Target, an acyltransferase from Eubacteriales (possibly a single domain): MYGADIILFNGACLKLGRDSFINSDCKIRCHKQIVIGNDCAISHDFTIMDSDAHELCGNRNTKPVYIGNHVWIGTRVTVLSGVNIGDGAVVAAGALVTNDVPAGALVGGVPAHIIREKVEWEK

Starting design, a 66-residue minibinder: DPRRRLVVLPVEGDEVDLLSAEVRAVLLEHFGEEALAELRGLRVRARNGRRLVIVMTDESIEFKNQ

A model of the two together, with the target as the first chain:
Amino acid sequence: MYGADIILFNGACLKLGRDSFINSDCKIRCHKQIVIGNDCAISHDFTIMDSDAHELCGNRNTKPVYIGNHVWIGTRVTVLSGVNIGDGAVVAAGALVTNDVPAGALVGGVPAHIIREKVEWEK
Amino acid sequence: DPRRRLVVLPVEGDEVDLLSAEVRAVLLEHFGEEALAELRGLRVRARNGRRLVIVMTDESIEFKNQ
């Protein structure tokens, strides 16, 4: 069922909701907090991180990442620090998510942008 | 709470292997076979902490590096 490679740094908390599926070659890099809600479908090669990992100009950017319930994430999506993905959202394959995704929205692209404001999907 | 199951695993170095025989035996004892099967595909590494805390409930699985 789960196929993630998970690194938890000191003080990190990762929470995974029920009935969520994470496919192969997914990478989770958690420095502070990552939450993935219930009933999510997460495709191959997903990457999620809540930190930039290195200090540039003396600063570290670590901000929690939240993925809500019933979220569909396409293949080769990357979600960066501080992002909140609302319930029922769909993230198209190959997207780089650097900003919040409204509930029920379809987003895609590099960087991701809203393609449709409201979609529905079924597992 | 009988629906809340918790395991504390000591971390030496930078990895706890949830698939190792020793860790699997502990997880089986505390979580049962169904829960252990849900964790089977995960590779979890804990860095610069002292212990990996795993909490499993009817609602979620939570991993904490403390």

Every structure and effect reported here was computed rather than measured.

The site consisted mostly of β-strands near the target's N-terminus, and the binder paired with them through backbone hydrogen bonds. Its third strand, around Arg43 to Arg47, ran along target Ala4 to Asn10. Its fifth strand and the preceding loop, Asp58 to Asn65, ran along target Arg18 back to Gly11. The target also offered hydrophobic side chains, including Ile6, Leu8 and Leu14, and the negative charge of Asp5.

## Candidate 1: Gly41Arg

Binder Gly41, in the second helix, only grazed target Tyr2, Gly3 and Ala4. In the Gly41Arg variant, predicted binding was stronger than in the starting design, and it became the running best. Arginine made no firmer contact, and binder Leu42, Arg43 and Asn65 each lost some packing, so the contacts did not explain the gain.

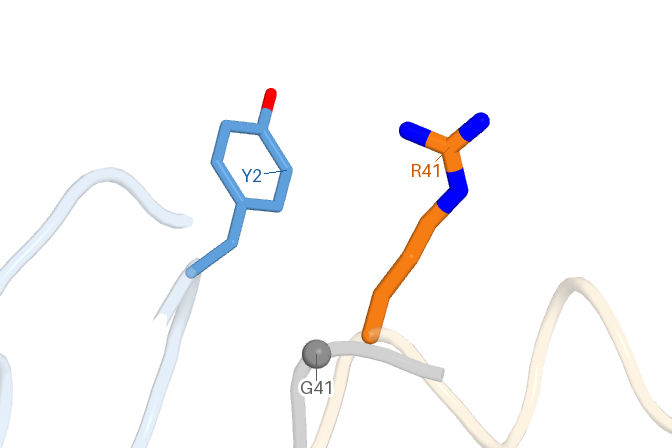
Gly41Arg beside target Tyr2, with the old side chain in gray, the new one in orange and target residues in blue. The close-ups each come from a single predicted structure, whose polar contacts are dashed; the description keeps to bonds found in a majority of the models.

## Candidate 2: Arg45Lys

Binder Arg45, in the third strand, formed a salt bridge with target Asp5, lay against Ile7 near the like-charged Arg29, and paired with the backbone of Ile6 and Leu8. With Arg45Lys in place, the binder was predicted to bind worse than the running best. Only the backbone bonds survived, suggesting that positive charge alone could not replace arginine's reach and broad guanidinium group.

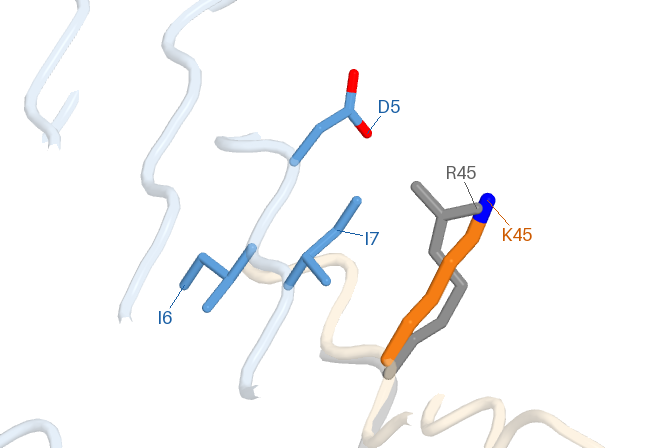
Arg45Lys with target Asp5, Ile6 and Ile7.

## Candidate 3: Ala46Val

Binder Ala46, also in the third strand, had only marginal contact with target Leu8. Against the running best, Ala46Val was computed to be worse. Valine added no contact itself, while others shifted: some packing was gained, but the losses included binder Phe63's contact with target Leu8. The extra bulk may have disturbed the fit.

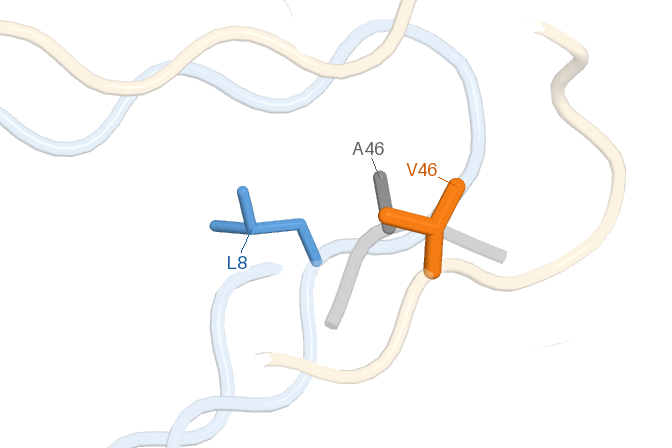
Ala46Val with target Leu8.

## Candidate 4: Gln66Arg

Gln66, the binder's C-terminal residue, just brushed target Asn10. The binder carrying Gln66Arg underperformed the running best in predicted binding. Arginine stayed equally peripheral, leaving no visible cause for the decline.

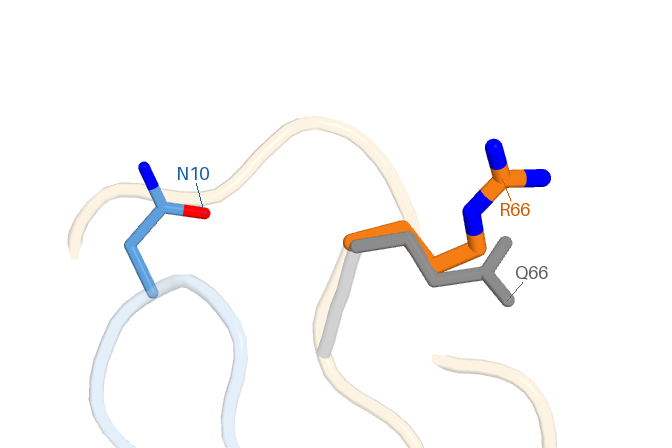
Gln66Arg with target Asn10.

## Candidate 5: Glu59Asp and Phe63Leu

Binder Glu59, in a loop, shared a backbone hydrogen bond with target Arg18, while Phe63, in the fifth strand, rested against target Leu8 and Leu14. Together the mutations were expected to make the binder far less potent than the running best. The backbone bonds held, but Leu63 reached only Leu14. Poorer coverage of the leucine pair may have contributed, although neither mutation was tested alone.

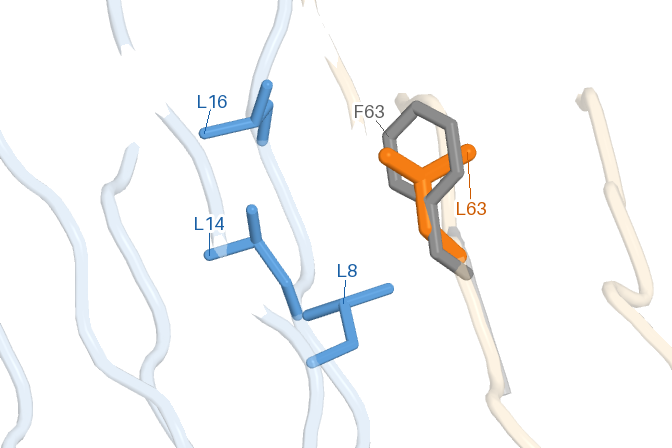
Phe63Leu with target Leu8, Leu14 and Leu16.

## Candidate 6: Glu34Ala and Val53Ala

Neither Glu34, in the binder's second helix, nor Val53, in its fourth strand, touched the target consistently. In the double alanine variant, modelled binding was weaker than in the running best. The contacts were unchanged, so any explanation had to be indirect, perhaps reduced support for the binder's own fold.

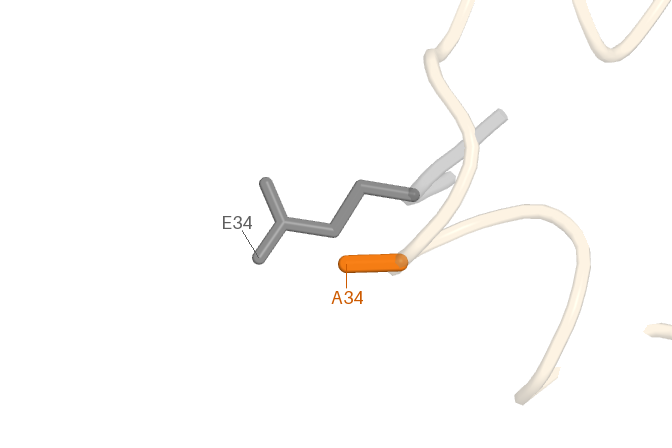
Glu34Ala, with no target residue close enough to draw.

## Candidate 7: Gly49Ala and Asn65Leu

Binder Gly49 sat in a loop at the fringe of target Asn10. Binder Asn65, in the fifth strand, leaned on target Phe9 and hydrogen-bonded to the backbone of Leu8, Phe9, Gly11 and Ala12. With both mutations in place, the binder was predicted to bind far worse than the running best, and it could not be placed reliably on the target. Leucine's inability to replace the side-chain amide's hydrogen bonds was a plausible cause, though the loop may also have needed glycine.

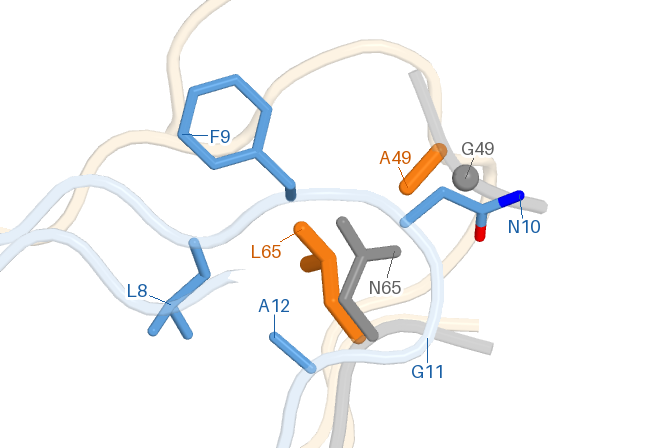
Asn65Leu and Gly49Ala with target Leu8 through Ala12.

## Candidate 8: Arg41Ser and Leu52Tyr

Binder Arg41 skimmed target Tyr2 to Ala4, and Leu52, in the fourth strand, scarcely reached target Leu8. Compared with the running best, the pair was computed to be far worse. Ser41 gained backbone bonds to target Gly3 and Ala4, but Tyr52 had no lasting contact and binder Leu42 left target Ile6. Binder Glu38 bonded to the backbone of target Asp19, bringing like charges together, and binder Arg43 formed a salt bridge with target Asp5. The new polar contacts apparently did not repay the disturbed packing.

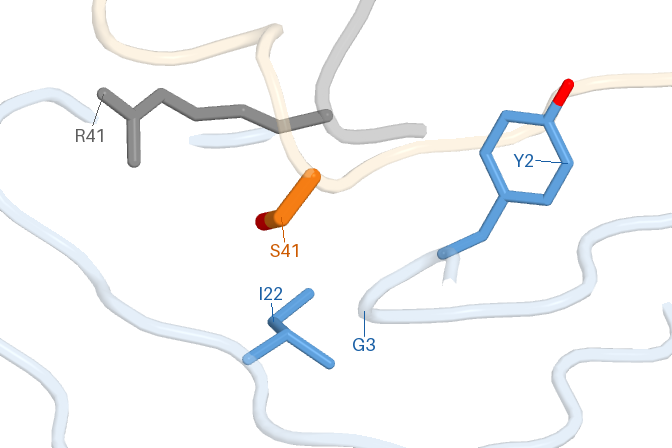
Arg41Ser with target Tyr2, Gly3 and Ile22.

## Candidate 9: Arg41Trp and Phe63Ile

Binder Arg41 lay loosely by the target's N-terminus, while Phe63 spanned target Leu8 and Leu14. The binder carrying both mutations fell far short of the running best in predicted binding. Trp41 settled against target Met1 and Tyr2 and made a backbone bond to Ala4, but Ile63 no longer packed against Leu14. That loss may have outweighed the gains at the edge.

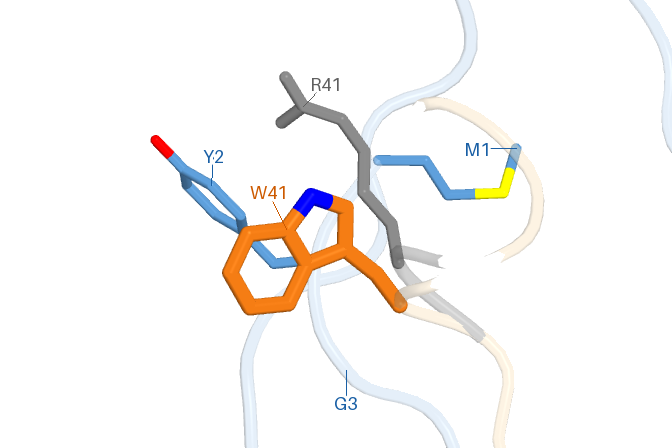
Arg41Trp with target Met1, Tyr2 and Gly3.

## Candidate 10: Glu62Phe

Binder Glu62, in the fifth strand, lay across target Cys13 and Lys15. Glu62Phe was expected to leave the binder less potent than the running best. The ring kept only the Cys13 contact. A flexible acidic side chain probably suited the neighbouring lysine better, even without a modelled salt bridge.

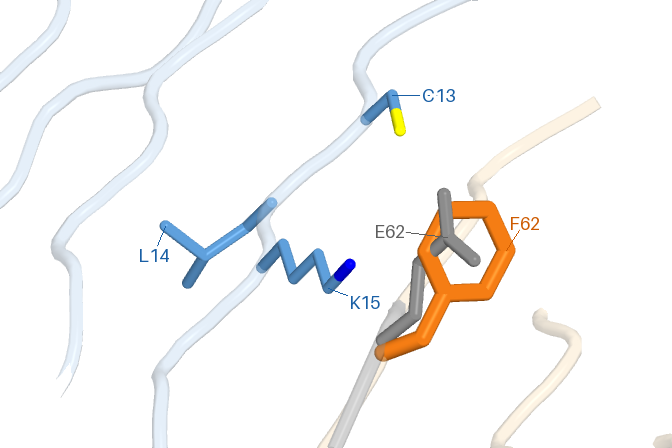
Glu62Phe with target Cys13, Leu14 and Lys15.

## Candidate 11: Val44Pro

Binder Val44, in the third strand, nestled against target Ile6 and Leu8. In the Val44Pro variant, predicted binding was far weaker than in the running best. No dependable arrangement of the complex emerged. Proline lacks a backbone NH and fits poorly within β-strands, so it may have distorted this pairing segment.

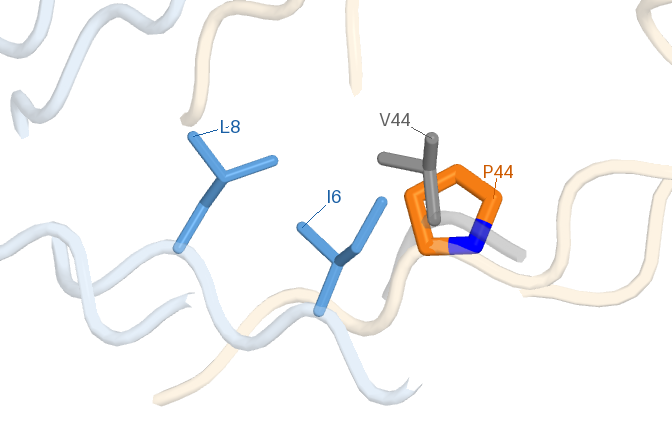
Val44Pro with target Ile6 and Leu8.

## Candidate 12: Glu62Asn and Lys64Arg

Glu62 and Lys64, in the binder's fifth strand, both touched target Cys13, and Glu62 also met Lys15. With the two mutations in place, the binder was predicted to bind far worse than the running best. Asn62 retained only Lys15, and Arg64 hardly reached target Ala12 and Cys13. Uncovering Cys13 was a likely cost, despite a new salt bridge from binder Glu38 to target Arg18.

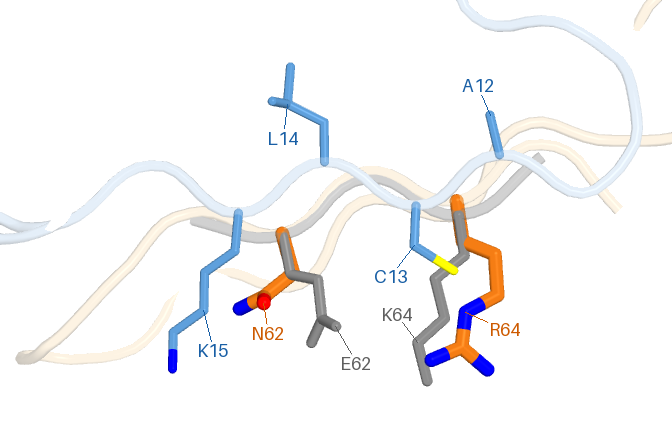
Glu62Asn and Lys64Arg with target Ala12 through Lys15.

## Candidate 13: Phe63Trp

Binder Phe63 covered target Leu8 and Leu14 and paired with the latter's backbone. Against the running best, Phe63Trp was computed to be far worse. Tryptophan kept all of this and added target Leu16, so lost contacts were not the explanation. The larger ring may have strained the fit.

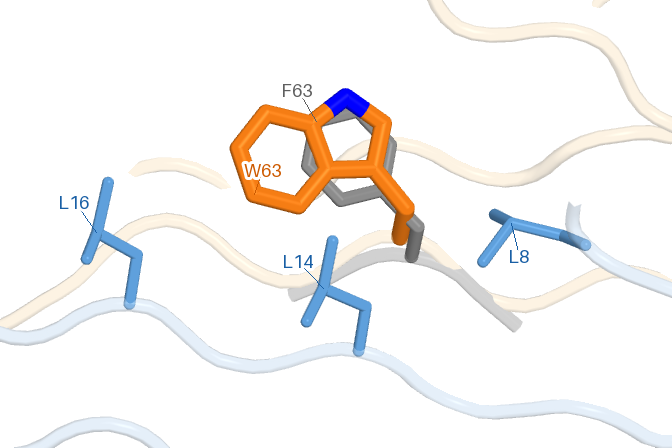
Phe63Trp with target Leu8, Leu14 and Leu16.

## Candidate 14: Gln66Ile

Binder Gln66 made only glancing contact with target Asn10. The binder carrying Gln66Ile trailed the running best in modelled binding. Isoleucine was just as marginal, and as with arginine here, the contacts offered no reason.

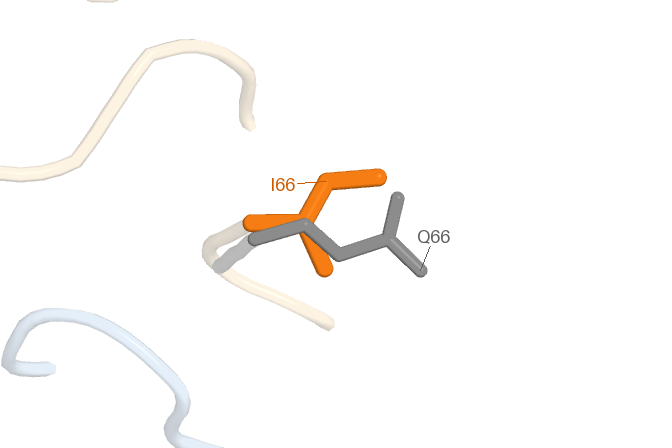
Gln66Ile, with no target residue near enough to show.

## Candidate 15: Glu62Met and Phe63Leu

Binder Glu62 touched target Cys13 and Lys15, and Phe63 touched target Leu8 and Leu14. The mutations were expected to render the binder less potent than the running best. Met62 lost Lys15 and Leu63 kept only its backbone bond, although binder Leu42 gained target Leu16. Thinner packing along the fifth strand was the likely cost. The decline was smaller than in candidate 5, which shared Phe63Leu, suggesting that the accompanying mutation mattered.

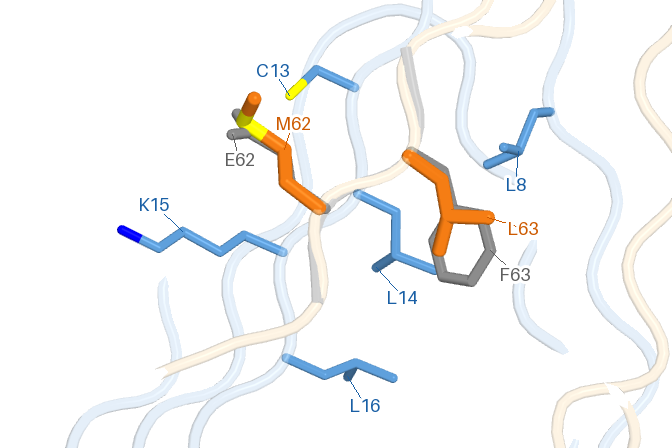
Phe63Leu and Glu62Met with target Leu8 and Cys13 through Leu16.

## Candidate 16: Leu42His and Asn48Gly

In the loops flanking the binder's third strand, Leu42 rested on target Ile6 and Asn48 made a backbone hydrogen bond to target Asn10. In this variant, predicted binding was stronger than in the running best, and both mutations were carried forward. His42 kept Ile6, added target Gly3 and Ile22, and hydrogen-bonded to the backbone of Ala4, while Gly48 gave up the Asn10 bond. Histidine's ability both to pack and to hydrogen-bond may have helped, as may glycine's flexibility, but their contributions were not separated.

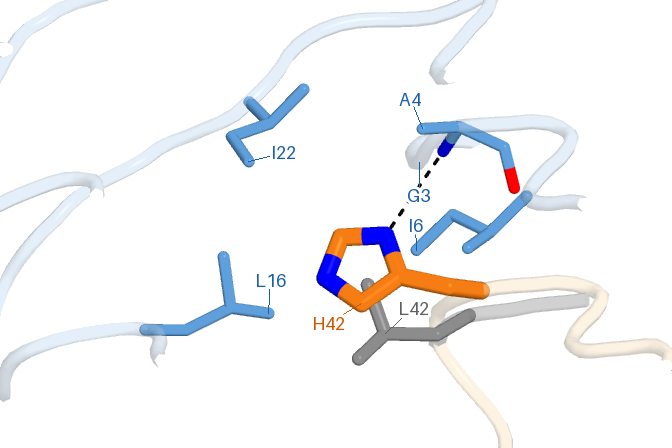
Leu42His with target Gly3, Ala4, Ile6, Leu16 and Ile22.

## Candidate 17: Val44Ser

Binder Val44 still sat against target Ile6 and Leu8. With Val44Ser in place, the binder was predicted to bind far worse than the new running best, and its position on the target became uncertain. Serine retains the backbone NH that proline lacks, so the two results together suggested a need for valine's hydrophobic, strand-favoring side chain.

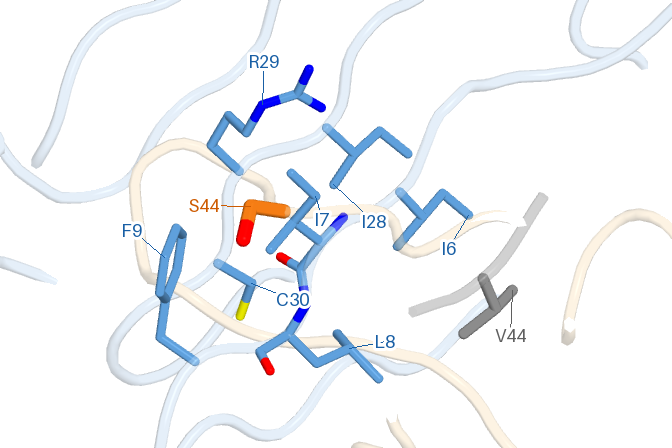
Val44Ser laid onto the earlier design's pose, with target Ile6 through Phe9 and Ile28 through Cys30.

## Candidate 18: Arg47Pro and Glu59Asp

Binder Arg47, in the third strand, touched target Ile7 and paired with the backbone of Leu8 and Asn10, while binder Glu59 paired with target Arg18. Relative to the running best, the double mutation was computed to be far worse. Pro47 gained contact with target Phe9 but lost the Leu8 hydrogen bond, and binder His42 and Val44 lost some packing. Proline's missing NH was a likely cause. Asp59 kept its bond, but it had also featured in candidate 5's large decline and could not be ruled out.

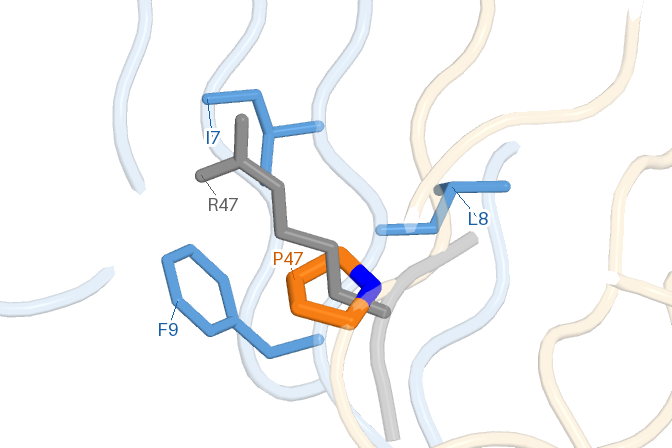
Arg47Pro with target Ile7, Leu8 and Phe9.

## The resulting design

The overall best was candidate 16, carrying Gly41Arg, Leu42His and Asn48Gly. Its interface was modelled with confidence, and its predicted binding was far better than that of the starting design.

Final sequence: DPRRRLVVLPVEGDEVDLLSAEVRAVLLEHFGEEALAELRRHRVRARGGRRLVIVMTDESIEFKNQ

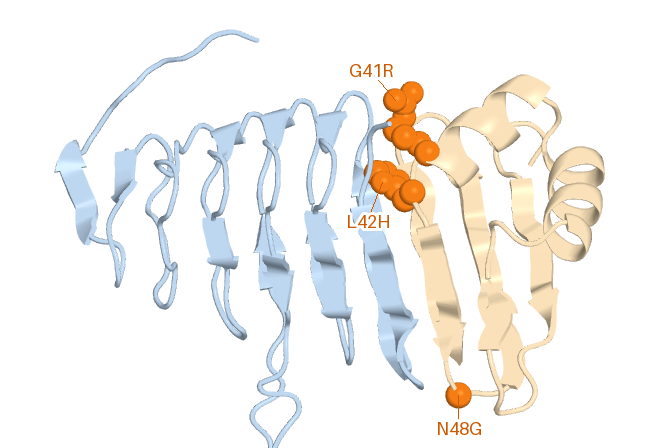
The whole final complex, with the target in pale blue, the binder in pale orange and side chains that differ from the start as orange spheres.

## What the predictions favored

The predictions favored two binder strands with intact backbone pairing to the target, notably through positions 43, 45 and 47 and positions 61, 63 and 65. They preferred closely fitted hydrophobic side chains: valine at 44 against target Ile6 and Leu8, and phenylalanine at 63 across target Leu8 and Leu14. Around these, they favored arginine at 45 for target Asp5, Glu62 and Lys64 over target Cys13, and an amide at 65 able to bond to the target's backbone. The gains came at the flanks of the third strand, from arginine at 41 and from histidine at 42 combined with glycine at 48.

The predictions argued against proline in the third strand, serine at 44, lysine at 45, valine at 46 and tryptophan at 63. Smaller side chains at 63 also fared poorly, though they were tried only alongside other mutations. Even changes at the binder's C-terminus or away from the interface carried a predicted cost, and added contacts alone were no guarantee of better predicted binding.